The target is a ribosomal protein eL8/eL30/eS12/Gadd45 domain-containing protein from Facklamia.

Target sequence: MITKQKALNMLGLAQRASFLVSGDEQVEKSIKAGKVQLIVLAHDLSQNTQDRYERFAKQHHIELDQSFSREEISQALGKSRAICGLLNQGMAEKFLSYTIGEDDQMK

Starting nanobody, numbered sequentially along the chain: QVQLQESGGGLVQPGGSLRLSCAASGSLDDYLSAGWYRQAPGKQRELVAAITGGGVTKYADSVKGRFTISRDNAKNTVYLQMNSLKPEDTAVYYCTALTRTGRDRYWGQGTQVTVSS

Predicted structure:
Amino acid sequence: MITKQKALNMLGLAQRASFLVSGDEQVEKSIKAGKVQLIVLAHDLSQNTQDRYERFAKQHHIELDQSFSREEISQALGKSRAICGLLNQGMAEKFLSYTIGEDDQMK
Amino acid sequence: QVQLQESGGGLVQPGGSLRLSCAASGSLDDYLSAGWYRQAPGKQRELVAAITGGGVTKYADSVKGRFTISRDNAKNTVYLQMNSLKPEDTAVYYCTALTRTGRDRYWGQGTQVTVSS
Repeated sequence: MITKQKALNMLGLAQRASFLVSGDEQVEKSIKAGKVQLIVLAHDLSQNTQDRYERFAKQHHIELDQSFSREEISQALGKSRAICGLLNQGMAEKFLSYTIGEDDQMK
Repeated sequence: QVQLQESGGGLVQPGGSLRLSCAASGSLDDYLSAGWYRQAPGKQRELVAAITGGGVTKYADSVKGRFTISRDNAKNTVYLQMNSLKPEDTAVYYCTALTRTGRDRYWGQGTQVTVSS
């Protein structure tokens, strides 16, 4: 899907521009500091891990996107990662525009 | 999971306005986005507008500037304000909710909007 690839490309861009944190510790720290605008969490993690981040995102009023696998996120960031946080509101909005607007005619 | 109920469709003259409502039976906060698709006879279903819980919106080019999507999280309801309606906006409009993975989309039953003299 071309649109989803654009979202993945944005993760690489955001990382290079220092508008992305990744990994459990850095993401959680940045959420608590109020810096994270969007959490991108892999969809192929354990249910316990998914539940923990869902609760954490809800507690902090941060949107959560799970459109991508660990492999896809890791490939986009160039290192093994299951979670990242976008720190810039405009980038978070653009990312979501790629994931929420895909035409789905099969249902 | 979520059940979606549309209302507000009807017959309207060109240049007129309608406001569609979609009441959700489950919390829309559990979904990545909610929105509206439409399908005219003989055409494929197409995105009209989508909105996230945090207020990020997306519109089809054909409706930008004329339609406004909004959401009332307290009422668990999504709205589509449709202004400057044209005959080509005639379609069945479906409320939708998209899961956080983007893999599953739930649909309402649809409401007819007809724009005709």

All structures and binding effects here are model predictions, and experiments might show something different.

## Round 1

With Leu32→Arg/Gly54→Phe/Leu98→Glu, the binder is predicted to bind the target more readily. In CDR1, Arg32 keeps leucine's contacts with target Thr99 and Ile100, adding a salt bridge to Asp65 and hydrogen bonds to Ser67 and the Thr99 backbone. In CDR2, Phe54 retains a backbone hydrogen bond to target Glu63 and lays its ring against His61, Ile62 and Glu63. In CDR3, Glu98 still meets target Ile100 and gains a hydrogen bond to the Gly101 backbone.

The pose also shifts, and no single swap can take the credit. All three carry forward in the incumbent, the best design so far.

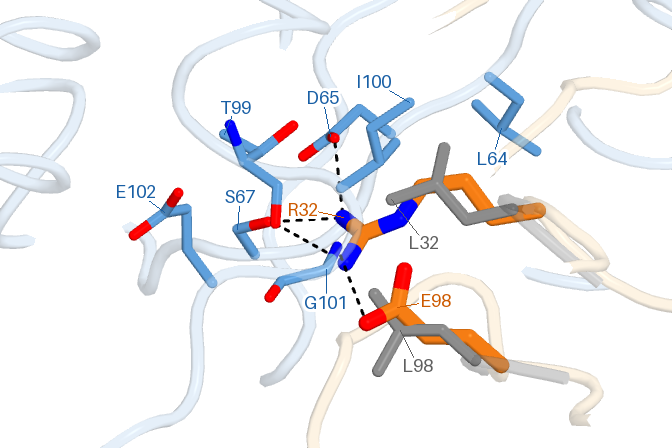
Leu32→Arg and Leu98→Glu, with old side chains in gray, new ones in orange, and target residues including Asp65, Ser67, Ile100 and Gly101 in blue. In every panel, a dashed line is a polar contact in that particular model; the text counts only contacts that most of the models share.

## Round 2

The Ser33→Thr change is about neutral for predicted binding. Either side chain at this CDR1 position rests against target Ile100, so the extra methyl group seems to add little. The binder's framework residue Tyr37 loses its hydrogen bond to the target Gly101 backbone, with no evident net cost. Ser33 stays.

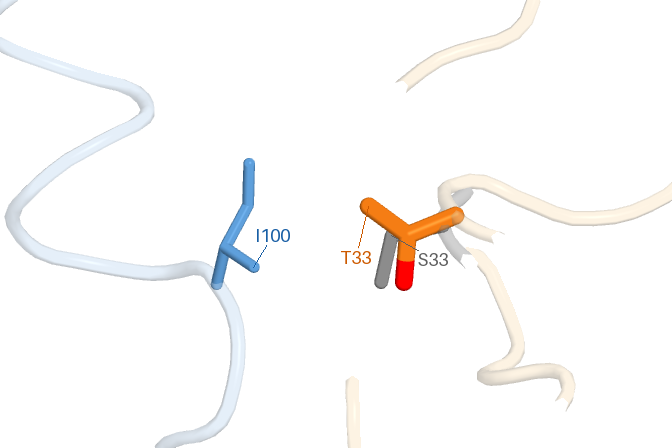
Ser33→Thr beside target Ile100.

## Round 3

Ser33→Gly/Phe54→Ile/Arg100→Val yields a binder expected to grip the target far less firmly than the incumbent. Gly33 only grazes target Ile100. Ile54 touches target Glu63 and Leu96 but gives up His61, Ile62 and the backbone bond to Glu63.

In CDR3, Val100 keeps the backbone pairing with target Gln66 but loses arginine's packing and salt bridge with target Glu54. Smaller side chains plausibly leave too much surface uncovered, though the blame cannot be divided. None is kept.

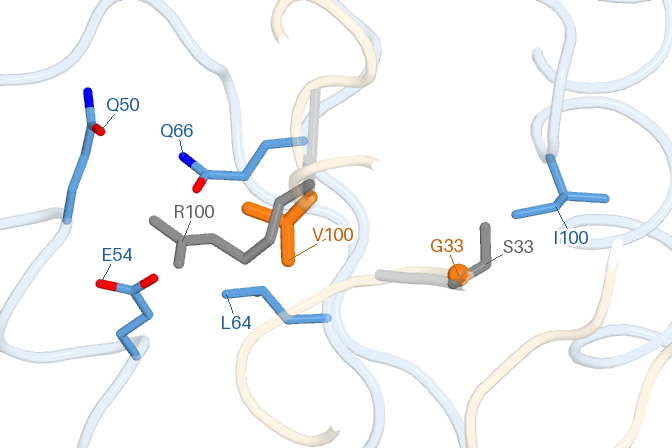
Arg100→Val and Ser33→Gly with target Glu54, Leu64, Gln66 and Ile100.

## Round 4

Applied to the incumbent, Lys58→His/Glu98→Ser disfavors binding in the model. The binder's Lys58, in CDR2, hydrogen-bonds to the backbones of target Ser97 and Ile100 and forms a salt bridge with Glu102. Of these bonds, the shorter, mostly uncharged histidine keeps only that to Ser97. Ser98 makes no lasting contact, leaving the target Gly101 backbone without its glutamate partner. Either loss could matter, and both swaps are dropped.

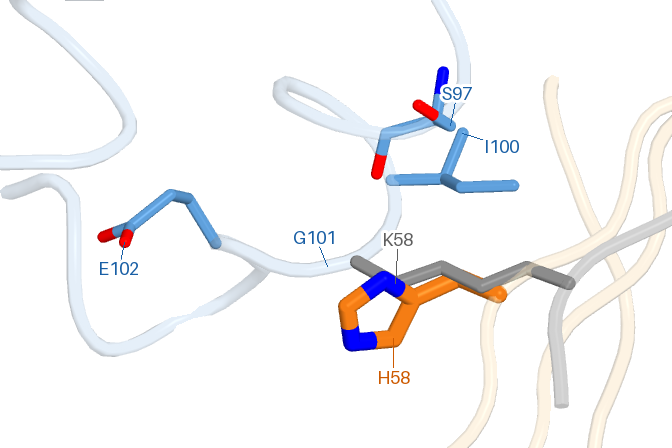
Binder Lys58→His with target Ser97, Ile100, Gly101 and Glu102.

## Round 5

Introduced into the incumbent, Glu98→Tyr greatly impairs predicted binding. Tyrosine trades the contacts with target Ile100 and Gly101 for a hydrogen bond to Asp103. The binder shifts, and its Arg32 loses the salt bridge to target Asp65. The ring may be too bulky to sit where glutamate does, so that a local swap disturbs another loop. Glu98 stays.

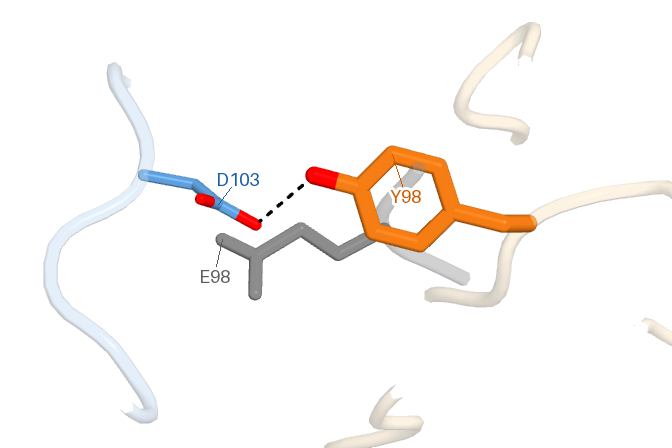
Glu98→Tyr near target Asp103, with the old binder laid onto the new pose.

## Round 6

The Glu98→Leu change hurts computed binding badly. This restores the starting residue and so isolates one swap from round 1. Leucine still leans on target Ile100, but its side chain cannot hydrogen-bond to the Gly101 backbone. Binder Lys58 also loses its bond to the target Ile100 backbone. Glutamate's value therefore appears to lie in its polar tip, and it is retained.

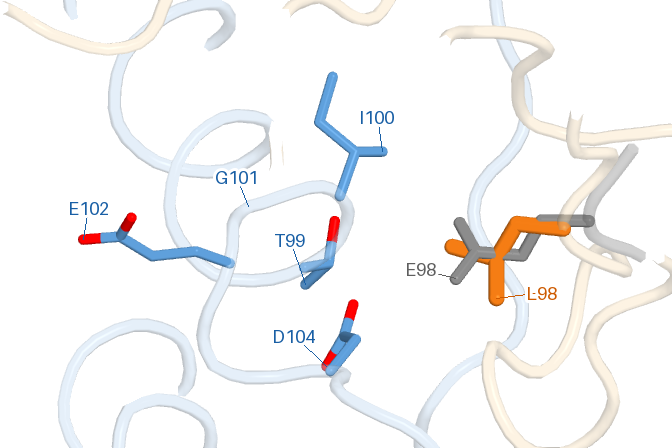
Glu98→Leu with target Thr99, Ile100, Gly101 and Glu102.

## Round 7

Carrying Glu98→Tyr/Thr101→Asn, the binder is modelled as binding much less readily. Tyr98 loses glutamate's contacts and merely brushes target Asp103. Binder Thr101, in CDR3, sits against target Gln66, whereas asparagine only skims Gln66 and His43. The pose moves, drawing binder Arg32 away from target Asp65 and Ile100. Since Tyr98 alone is already very costly, the effect of Asn101 is unclear. Neither carries forward.

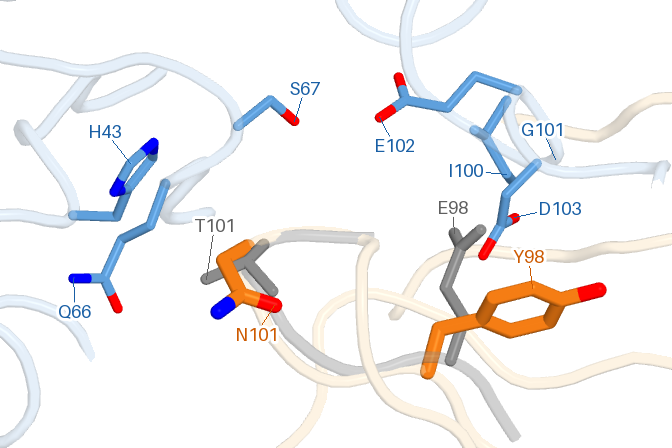
Thr101→Asn and Glu98→Tyr with target His43, Gln66, Gly101 and Asp103.

## Round 8

Arg32→Gly/Gly55→Ile/Arg105→Tyr gives a binder with a far weaker predicted grip than the incumbent. Glycine erases arginine's network with target Asp65, Ser67, Thr99 and Ile100. In CDR3, Tyr105 replaces a salt bridge to target Asp103 with simple packing.

In the shifted pose, Ile55 in CDR2 gains packing and a backbone hydrogen bond with target Glu63. That apparently cannot offset removing positive charges from beside acidic target residues, and the incumbent stands.

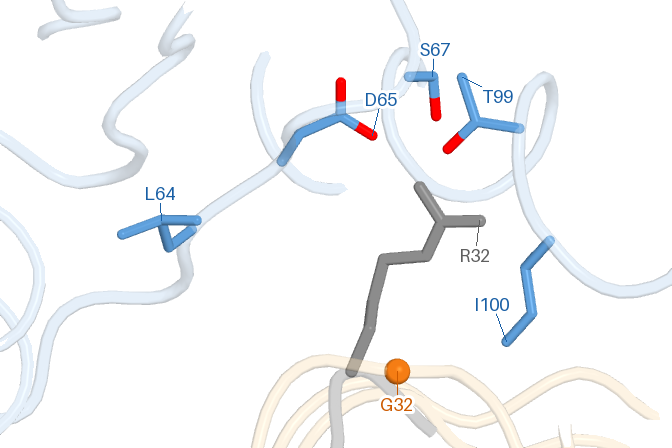
Arg32→Gly with target Asp65, Ser67, Thr99 and Ile100.

## Round 9

Made in the incumbent, Arg32→Ser/Gly55→Ala strongly disfavors modelled binding. Neither new residue holds a stable contact with the target. Gly55 has only a glancing touch on target Glu63 to lose, so the missing Arg32 network is the likelier cause. Serine can form hydrogen bonds, but it lacks the length and charge to pair with target Asp65 as arginine does. Both swaps are discarded.

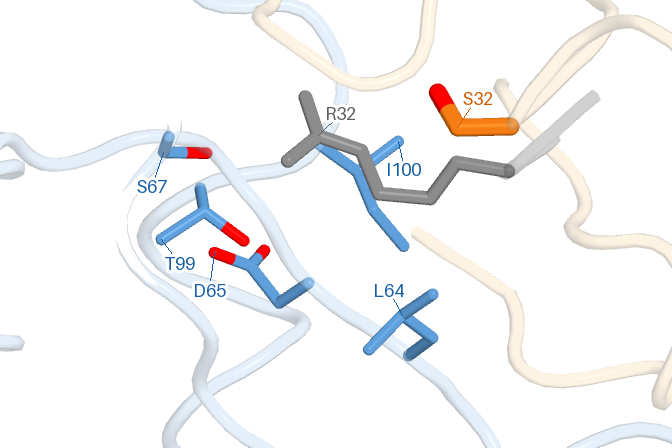
Arg32→Ser with target Asp65, Ser67, Thr99 and Ile100.

## Round 10

Swapped into the incumbent, Thr52→Ile/Thr101→Ser severely impairs predicted binding. Thr52, in CDR2, hydrogen-bonds to target Glu63, while isoleucine has no hydroxyl and settles against target Leu96 and Ile100. Ser101 keeps only faint contact with target Gln66 and Ser67.

The binder repositions, bringing its Phe54 against target Gln89, Ala92 and Glu93 and loosening its Arg32. Thr52 may help hold the loops in register, although this pair does not isolate it. Both threonines stay.

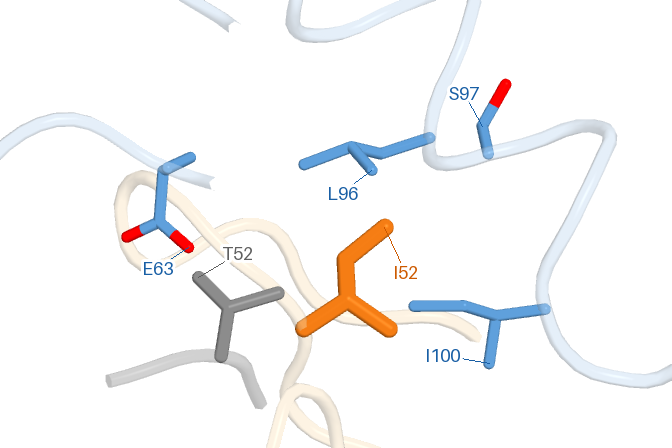
Thr52→Ile with target Glu63, Leu96, Ser97 and Ile100.

## Round 11

With Gly53→Lys, the binder is expected to bind more readily. Glycine at this CDR2 position hardly reaches target Glu63, and lysine makes only marginal contact with Glu63 and the target's own Lys58. Binder Thr52 and Arg100 even lose some packing, so the contacts do not explain the gain. Lys53 joins the incumbent.

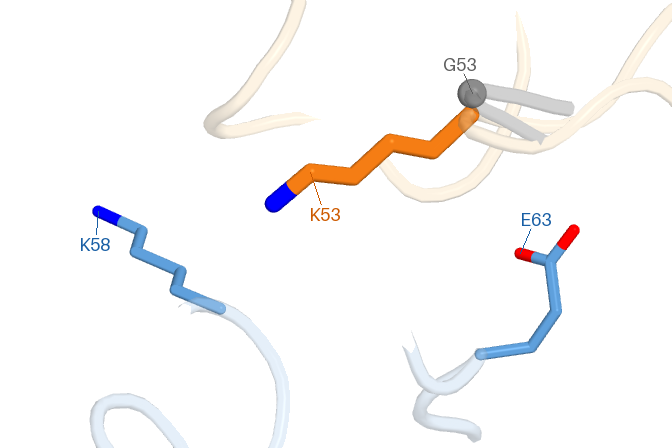
Gly53→Lys near target Lys58 and Glu63.

## Round 12

The Ser33→Val/Thr52→Arg change sharply hurts computed binding. Val33 preserves the contact with target Ile100, and Arg52 replaces threonine's hydrogen bond with salt bridges to target Glu63 and Asp65. However, binder Arg32 loses its packing against target Asp65, Thr99 and Ile100. The new arginine may crowd the established one, which is a reason to judge any new salt bridge together with what it displaces. Neither swap is kept.

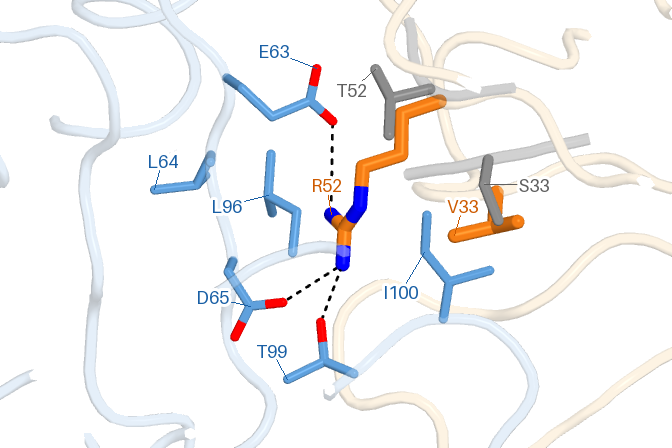
Thr52→Arg and Ser33→Val with target Glu63, Asp65, Leu96 and Ile100.

## Round 13

Val56→Thr yields a binder predicted to hold the target less firmly than the incumbent. Valine, in CDR2, lies against Glu93 and Leu96 on a target helix. The similarly shaped threonine gains a hydrogen bond to target Glu63 but lets go of Leu96, while binder Phe54 loses its backbone bond to Glu63. A nonpolar side chain seems better suited here, and Val56 remains.

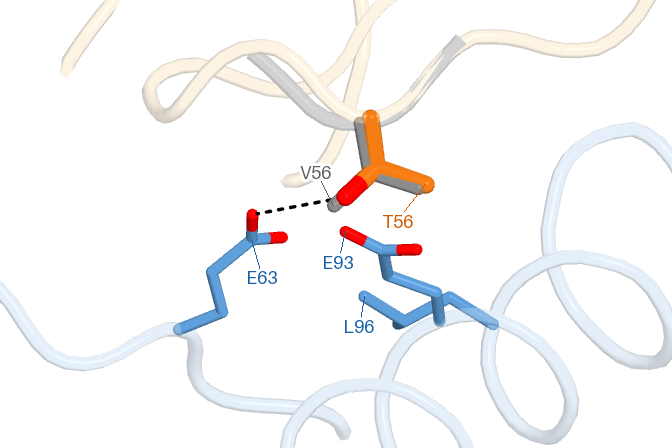
Val56→Thr with target Glu63, Glu93 and Leu96.

## Round 14

Applied to the incumbent, Arg32→Ser/Phe54→Ser heavily disfavors binding in the model. Ser32 again sustains none of arginine's contacts. Ser54 keeps the backbone bond to target Glu63 and adds a side-chain bond, but the ring's packing along target His61 to Glu63 disappears. The pose shifts, and binder Ser33 and Glu98 come away from target Ile100. The extra bond appears to be poor compensation, and both swaps are rejected.

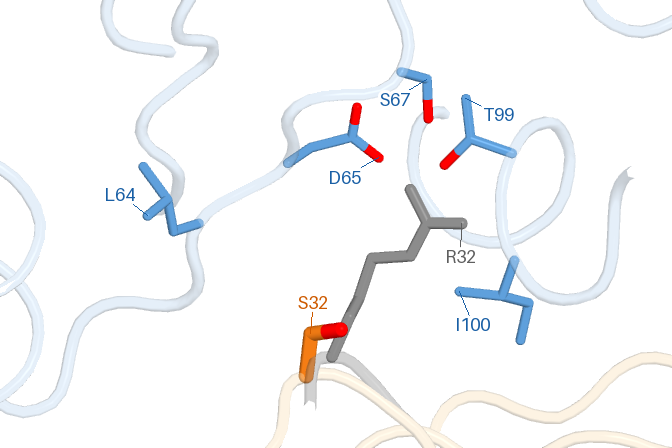
Arg32→Ser with target Leu64, Asp65, Ser67, Thr99 and Ile100.

## Round 15

Placed in the incumbent, Arg32→Met/Lys58→Gln/Arg105→Ser greatly impairs expected binding. The model cannot place this variant on the target reliably, so its contacts are unknown. The replaced residues form salt bridges with target Asp65, Glu102 and Asp103, respectively, and neutralizing them together probably removes much of the charge complementarity. The incumbent is unchanged.

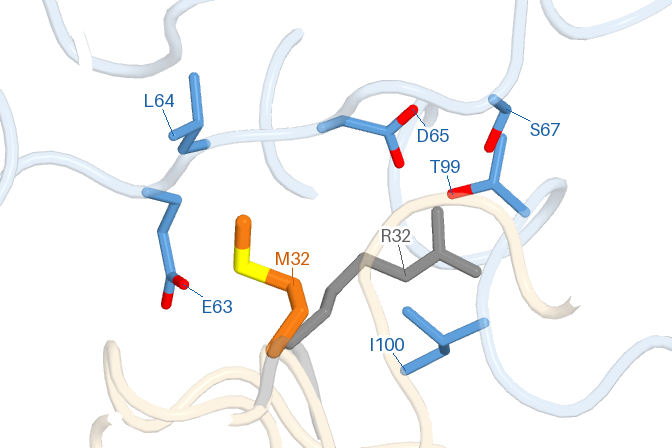
Arg32→Met, with the variant laid onto the earlier design's pose, near target Asp65, Ser67, Thr99 and Ile100.

## Round 16

Bearing Lys53→Ile/Arg100→Tyr, the binder is predicted to engage the target more readily. Ile53 stays at the fringe, just brushing target Glu63. Tyr100 gives up the salt bridge with target Glu54 and a hydrogen bond to Gln66, but it rests against Glu54, Leu64 and Gln66 and preserves the backbone pairing with Gln66.

Broad packing may serve binder position 100 at least as well as charge, although neither swap is tested alone. Both enter the incumbent.

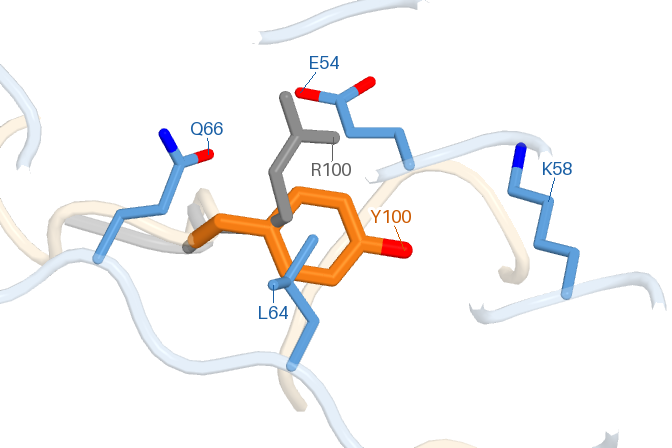
Arg100→Tyr with target Glu54, Lys58, Leu64 and Gln66.

## Round 17

The binder's Lys58→Tyr change hurts modelled binding. Tyrosine finds no persistent contact, forfeiting the hydrogen bonds to the target Ser97 and Ile100 backbones and the salt bridge to Glu102. As with histidine in round 4, a ring seems a poor substitute for a flexible, positively charged side chain that can reach backbone carbonyls and an acid together. Lysine stays.

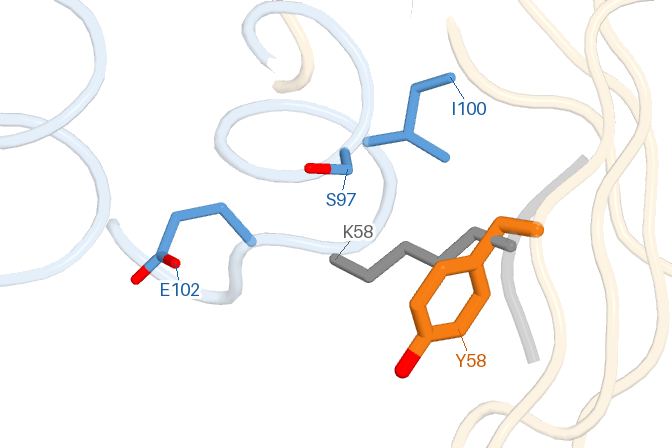
Binder Lys58→Tyr with target Ser97, Ile100 and Glu102.

## What the predictions favor

The best design is the incumbent from round 16, which carries Leu32→Arg/Gly53→Ile/Gly54→Phe/Leu98→Glu/Arg100→Tyr. Its predicted binding is far better than that of the start, and its interface is modelled with confidence.

Final sequence: QVQLQESGGGLVQPGGSLRLSCAASGSLDDYRSAGWYRQAPGKQRELVAAITIFGVTKYADSVKGRFTISRDNAKNTVYLQMNSLKPEDTAVYYCTAETYTGRDRYWGQGTQVTVSS

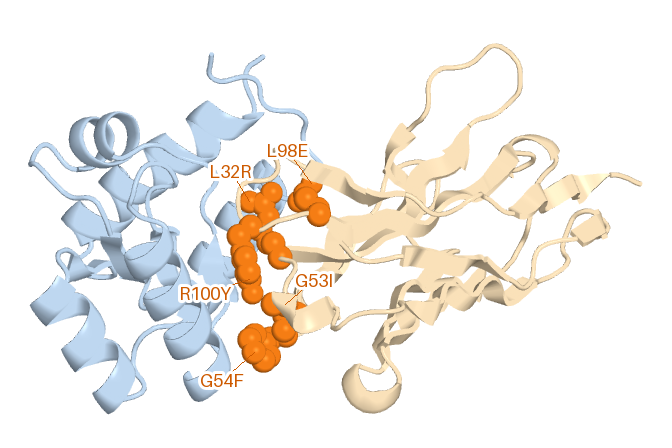
The whole final complex, with the target in pale blue, the binder in pale orange and side chains that differ from the start as orange spheres.

The predictions favor a binder that meets the target's acidic residues with well-placed positive charges: Arg32 for target Asp65, Lys58 for target Glu102 and Arg105 for target Asp103. Of these, only Lys58 is tested alone, but every variant that removes Arg32 fares far worse. The target's backbone offers partners too. Glutamate at binder position 98, bonded to the target Gly101 backbone, is strongly preferred over leucine or tyrosine.

Around these polar contacts, the favored design sets aromatic rings on the target surface, with Phe54 along target His61 to Glu63 and Tyr100 across target Glu54, Leu64 and Gln66. It keeps nonpolar Val56 against target Leu96 and the small, polar Thr52 bonded to target Glu63. Binder position 33 accepts serine or threonine beside target Ile100, while the contacts suggest no clear rule for position 53.

The predictions argue against shortening or neutralizing the binder's Arg32, putting rings at its positions 58 or 98, and making position 56 polar. They also disfavor new hydrogen bonds or salt bridges that come at the expense of established packing.